# Mutating a minibinder against the nucleoside-triphosphatase THEP1

The starting design is an 81-residue minibinder with no reliably predicted position on its target, the nucleoside-triphosphatase THEP1 from Sulfolobaceae. All structures and binding outcomes here are computed, not measured.

Target: MQTRLRVYITGEPGVGKTTIFLKVIDKLKSQGYSISGFYCPEVREKGQRIGFKIKSLDNEVEDWLASIYAKSSIKIGKYYITINEDIINKIKEKISKSEIIGIDEIGPMELSVPKLKEIIDYVLNEKPIVVAVVHRKISFKDGKTFVVTYENRNRLDNEIFNYIISSIQ

Starting design: QFFEDGDFEAEVEDFDFEDEKTGKTRLLGLLQLTKGDKSKILLFRIKDKELEKEYKKLVKEAKESGDYTKLVKFIKEKKNQ

Structure prediction before any mutation:
């Protein structure tokens, strides 16, 4: 019997969603679970956002996702999408081998990158256990959503972790 | 495809997507279509006011009726133009 679980983490920009997400991922890893996926940290210069990177959750794969500097045929807002297909394939290969998948963030930018949307669609359809940060305007009904607030962010990672463990045991 | 039979559930969200070069706000439509354990996300970049008007009308009709077939067909047709 294969557990199918979807856990979504949402909240206002800057509230600490990524911190909560990574803490949950780390707790699951410490329990011995095989986890893969990616997150897309901002890159800033002198306080200005100049782009985004993509990093695998095991930190073995990292590259630029988008930036204001590199030219490409795809532009979203002020950012040129520069992600290399080889990097995407490496991340997809890691995802195919894991049962628990973490993604930060399923949002308008990530979904606008065709190769990332393919991964996200695959993960949401085919993987047994998904933990994802979701843009505040996106509402998925096939799982449980936790809302990060300034009041709960000191304890919400434990709450989410406990929910996941109780659901897969 | 299996989403064209009207035998699915749908969630629709709209959000702003700013074009930093022009300063114009664009509307990005996102639909999650679900049938059983399967889902598909449809993205629709709305490029002009006439498309936005028709899109919003179809979203309203779909939410009121619970039937998303017309909206899905509209998105697929306009993405192919």

Each design mutates the best sequence so far, called the template, and is compared with it.

## I41F

Ile41 lies on the binder's third strand and, without a settled pose, has no assignable contacts. I41F greatly increases predicted affinity and becomes the template.

Phe41 packs against target Ile106, Leu111, Ile138 and Phe140, with backbone-mediated hydrogen bonds to Lys117 and Asp121. A broad aromatic ring probably fills this hydrophobic patch well enough to anchor the binder.

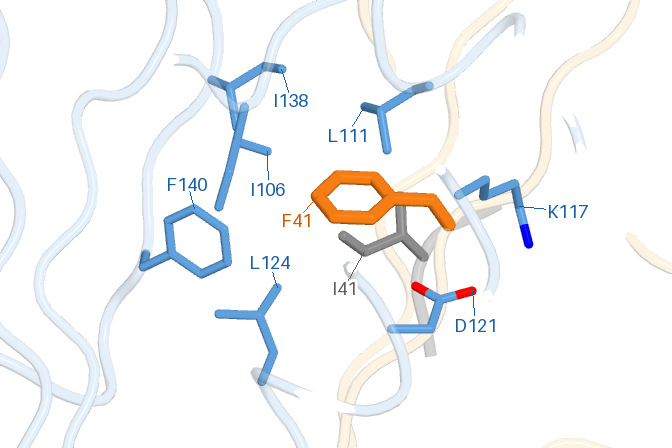
I41F beside target Ile106, Leu111, Ile138 and Phe140, with the old side chain gray, the new one orange and target residues blue. These views use one predicted model apiece and draw its polar contacts as dashes; some don't hold up in repeat predictions, and the text doesn't count them.

## F15V, D16K and R45F

On the first strand, Phe15 rests against target Pro108, His135 and Lys137, while Asp16 grazes Ile76 and Gly77. Third-strand Arg45 touches target Ile74 and hydrogen-bonds to Ser112. Modelled binding under these mutations is impaired, so the template stays.

Val15 reaches only Pro108, Lys16 finds no lasting partner, and Phe45 keeps its neighbors without hydrogen bonds. Binder Asp14 also loses its backbone hydrogen bond to target Lys137. Shrinking residue 15 may contribute, but it is not tested alone.

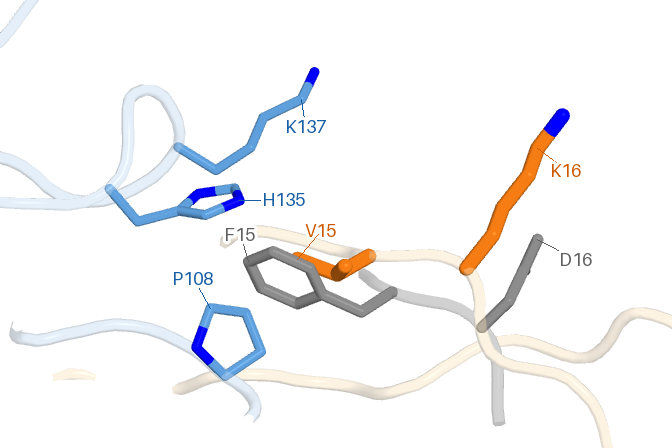
F15V and D16K with target Pro108, His135 and Lys137.

## E18Y and L43H

First-strand Glu18 forms a salt bridge with target Lys75, and third-strand Leu43 packs against target Leu111, Ser112 and Lys117. This variant's predicted affinity comes out far behind the template's, and it is dropped.

Tyr18 trades the salt bridge for packing and a backbone hydrogen bond. His43 hydrogen-bonds to Leu111's backbone and packs only against Ser112. New polar contacts appear elsewhere, but Asp14 again loses its bond. Lost charge pairing or a polar ring beside the hydrophobic patch could be responsible.

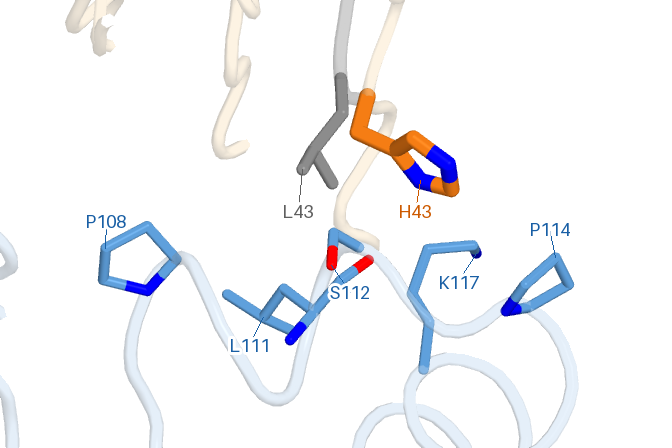
L43H with target Leu111, Ser112 and Lys117.

## S39T and F41L

Third-strand Ser39 makes a backbone hydrogen bond with target Asn125, and Phe41 covers the hydrophobic patch. Together, these mutations are a large predicted setback and are not kept.

Thr39 retains the bond and adds packing on target Leu124. Leu41 holds Leu111 and Phe140 but lets go of Ile106, Ile138 and Asp121, and Glu18's salt bridge disappears. Leucine may be too small here, though Thr39's share is unknown.

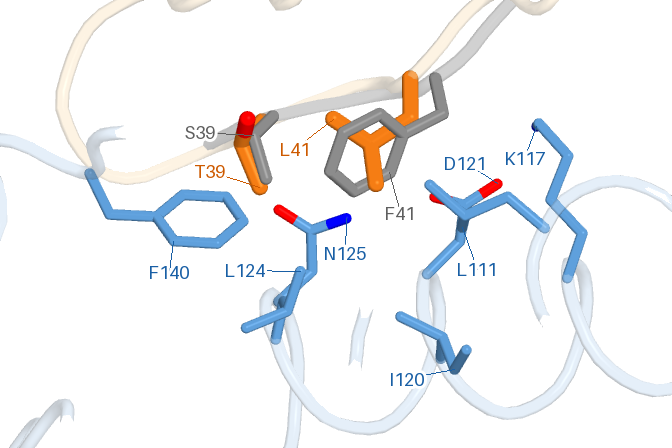
S39T and F41L with target Leu111, Leu124, Asn125 and Phe140.

## Q32R, L43V and R45Q

Second-strand Gln32 touches target Phe140 and hydrogen-bonds to Ser139's backbone. Leu43 sits against target Leu111, Ser112 and Lys117, and Arg45 against Ile74 and Ser112. The combination increases predicted affinity, and all three mutations enter the template.

Arg32 stays on Phe140 and forms a salt bridge with target Asp142. Val43 touches only Leu111, and Gln45 makes no persistent contact. The new charge pair may help, but the credit cannot be divided. Arg45's hydrogen bonds appear dispensable.

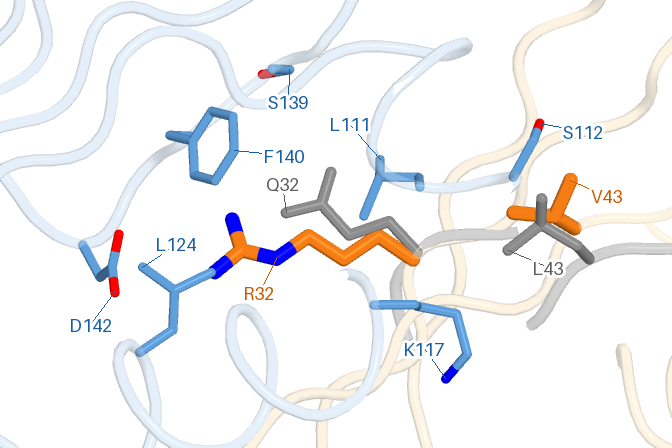
Q32R and L43V with target Leu111, Phe140 and Asp142.

## F17V

First-strand Phe17 only brushes target Ile76. Computed binding under F17V is impaired, and phenylalanine stays.

Val17 brushes target Gly77 instead. Such faint contacts do not explain the loss.

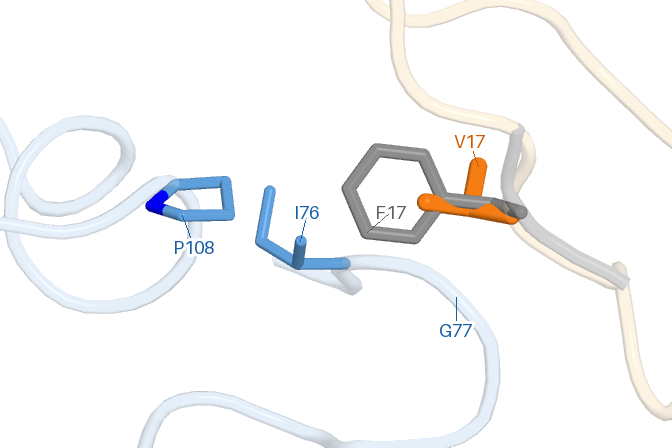
F17V with target Ile76 and Gly77.

## F17Y, E20D and F41L

Phe17 grazes target Ile76, and loop residue Glu20 has no regular partner. Phe41 now packs against target Ile106, Leu111, Lys117, Ile120 and Phe140. The variant's predicted affinity falls far behind, leaving the template unchanged.

No reliable pose remains, so new contacts cannot be read. Losing the ring at 41 is the likeliest cause, although the other mutations could contribute.

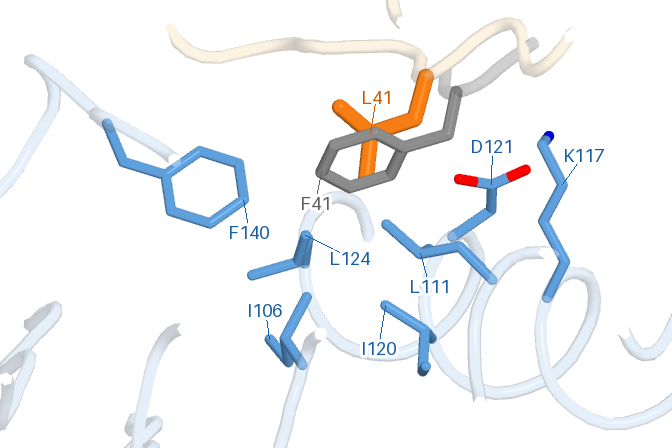
F41L with target Ile106, Leu111, Ile120 and Phe140.

## F15Y, R32L and F41L

Phe15 lies against target Pro108, His135 and Lys137, Arg32 against Phe140 and Asp142, and Phe41 on the hydrophobic patch. This set is a large setback for modelled binding and is discarded.

The pose is again uncertain. F41L is never tested alone, but every design carrying it fares far worse, suggesting that leucine cannot stand in for the ring.

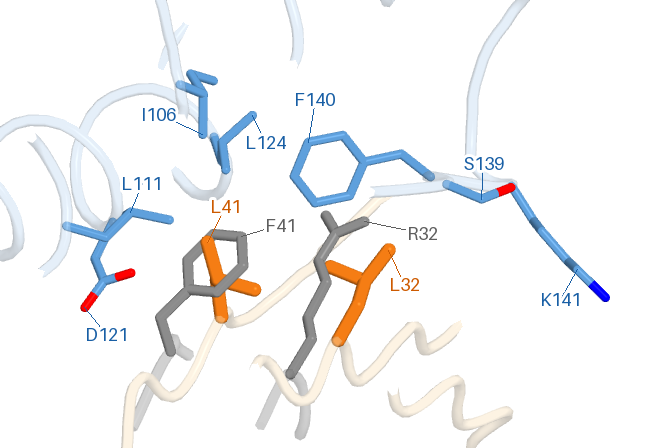
R32L and F41L with target Ile106, Leu111 and Phe140.

## F2L and E13N

Loop residue Phe2 has no steady contact with the target, while first-strand Glu13 packs against target Lys137. The pair increases predicted affinity and joins the template.

Leu2 likewise has no partner. Asn13 keeps the packing and adds a hydrogen bond to Lys137's backbone, and binder Asp37 now touches target Arg4. The short amide plausibly suits that backbone, though an indirect effect of F2L remains possible.

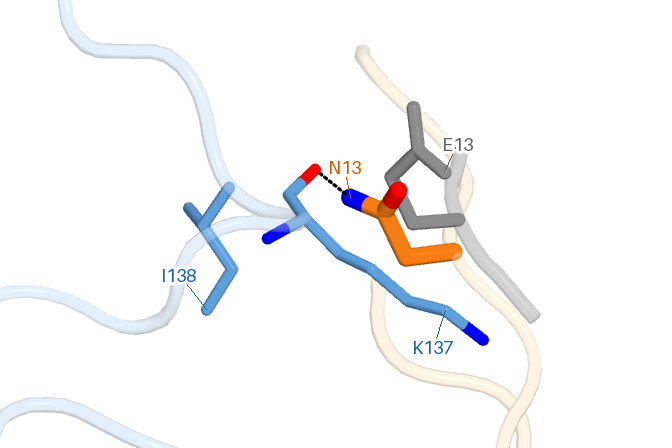
E13N with target Lys137 and Ile138.

## K21E

Lys21 sits in a binder loop without a lasting target contact. Predicted binding under K21E is essentially preserved, and the template stays.

Glu21 is equally unengaged, which probably explains why reversing the charge matters little. Binder Leu30 slips off target Pro108 without evident cost.

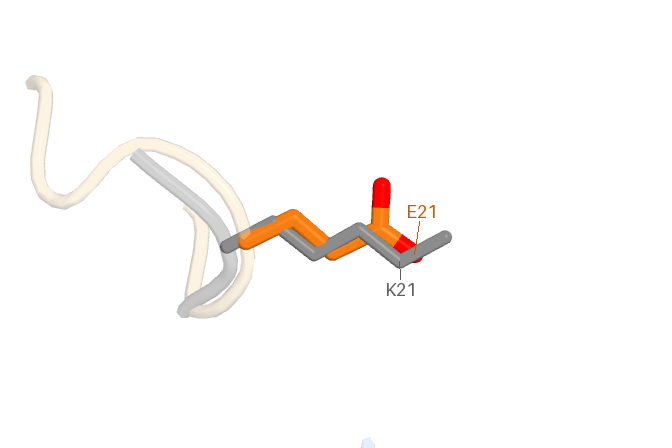
K21E, with no target residue close enough to draw.

## E20D

In the same loop, Glu20 skims target Ser72 and Tyr80. The variant's computed affinity comes out about even, and Glu20 is retained.

The shorter Asp20 makes no regular contact, suggesting those glancing touches contribute little.

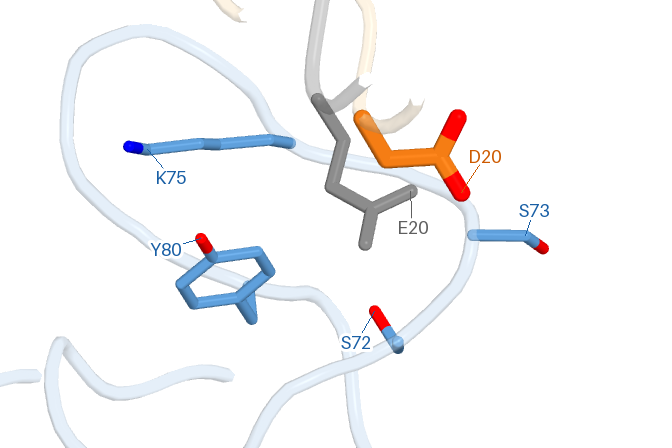
E20D with target Ser72 and Tyr80.

## R32M

Arg32 packs on target Phe140 and pairs with Asp142. R32M is a roughly neutral change for predicted binding, so arginine stays.

Met32 gives up the salt bridge but packs against both Ile138 and Phe140. Extra hydrophobic contact may offset the lost charge pair, so that bridge does not look essential.

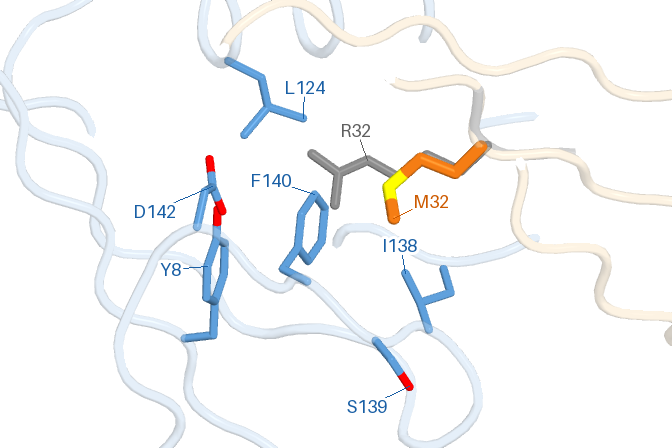
R32M with target Ile138, Phe140 and Asp142.

## D14L and L33I

First-strand Asp14 makes a backbone hydrogen bond with target Lys137, while second-strand Leu33 has no steady target partner. These mutations greatly decrease predicted affinity and are left behind.

Leu14 only grazes Lys137, and Ile33 remains unengaged. Some packing is gained elsewhere, but Glu18's salt bridge and Leu30's contact with target Pro108 vanish. Either mutation might shift how the binder's strands meet the target.

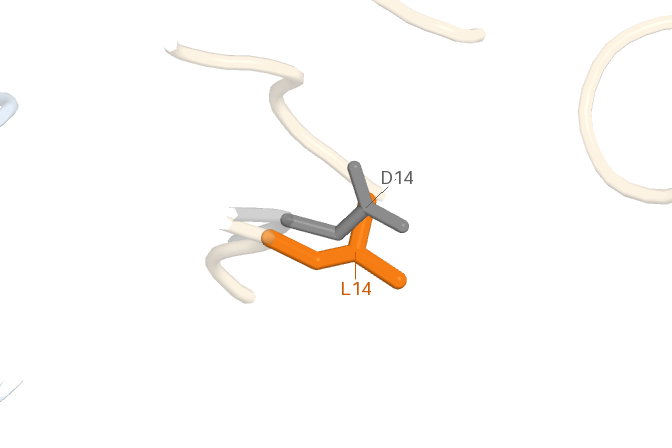
D14L, with no target residue close enough to draw.

## F17L and E18Q

Phe17 lightly touches target Lys75 and Ile76, and Glu18 pairs with Lys75. Modelled binding is about preserved, and the template is unchanged.

Leu17 packs on Ile76, while Gln18 only skims target Gly77 and Lys78. Binder Asp19 takes over the salt bridge to Lys75, and Glu20 forms one with Lys78. These neighboring acids probably compensate for the lost charge.

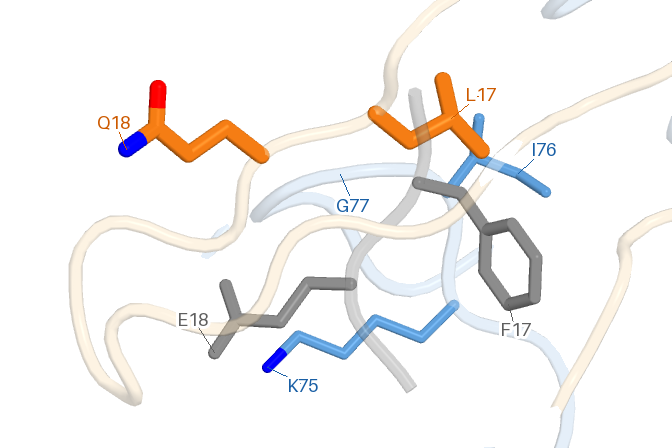
F17L and E18Q with target Lys75, Ile76 and Gly77.

## L30F

Second-strand Leu30 packs against target Pro108, Leu111 and Ile138. The variant's predicted affinity comes out far behind, so leucine stays.

Phe30 touches the same residues, but Asn13's hydrogen bond and Glu18's salt bridge are lost, despite some new packing elsewhere. The bulkier ring probably crowds this spot and displaces the first strand.

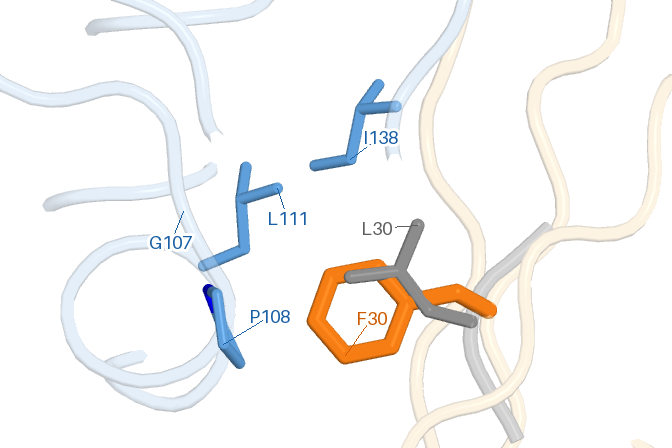
L30F with target Pro108, Leu111 and Ile138.

## What the predictions favor

The best design carries F2L, E13N, Q32R, I41F, L43V and R45Q. It has a confidently modelled interface and far better predicted binding than the start.

Final design: QLFEDGDFEAEVNDFDFEDEKTGKTRLLGLLRLTKGDKSKFLVFQIKDKELEKEYKKLVKEAKESGDYTKLVKFIKEKKNQ

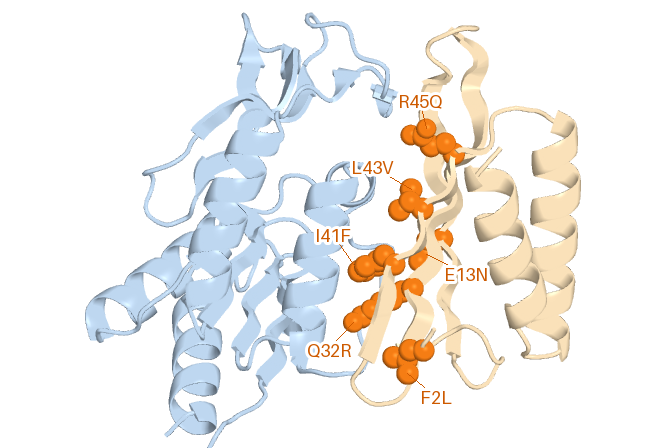
The final complex, with the target pale blue, the binder pale orange and side chains that differ from the start as orange spheres.

Above all, the predictions favor an aromatic anchor at binder position 41, where phenylalanine covers target Ile106, Leu111, Ile120, Ile138 and Phe140. Beside it, they favor leucine at 30. A small hydrophobic valine serves at 43, and a long arginine or methionine at 32 can lie against target Phe140.

Around this core, the favored design sets Asn13, Asp14 and Phe15 against target Lys137 and keeps an acid near target Lys75. Binder Glu11 hydrogen-bonds to target Ser139, Asp37 pairs with Arg4, and Lys38 and Ser39 meet Asn125, though none of these is tested alone. Loop positions 20 and 21 tolerate the single changes tried.

The predictions argue against isoleucine or leucine at 41, phenylalanine at 30 and valine at 17. Less certainly, they discourage changes that break Asp14's backbone hydrogen bond to target Lys137.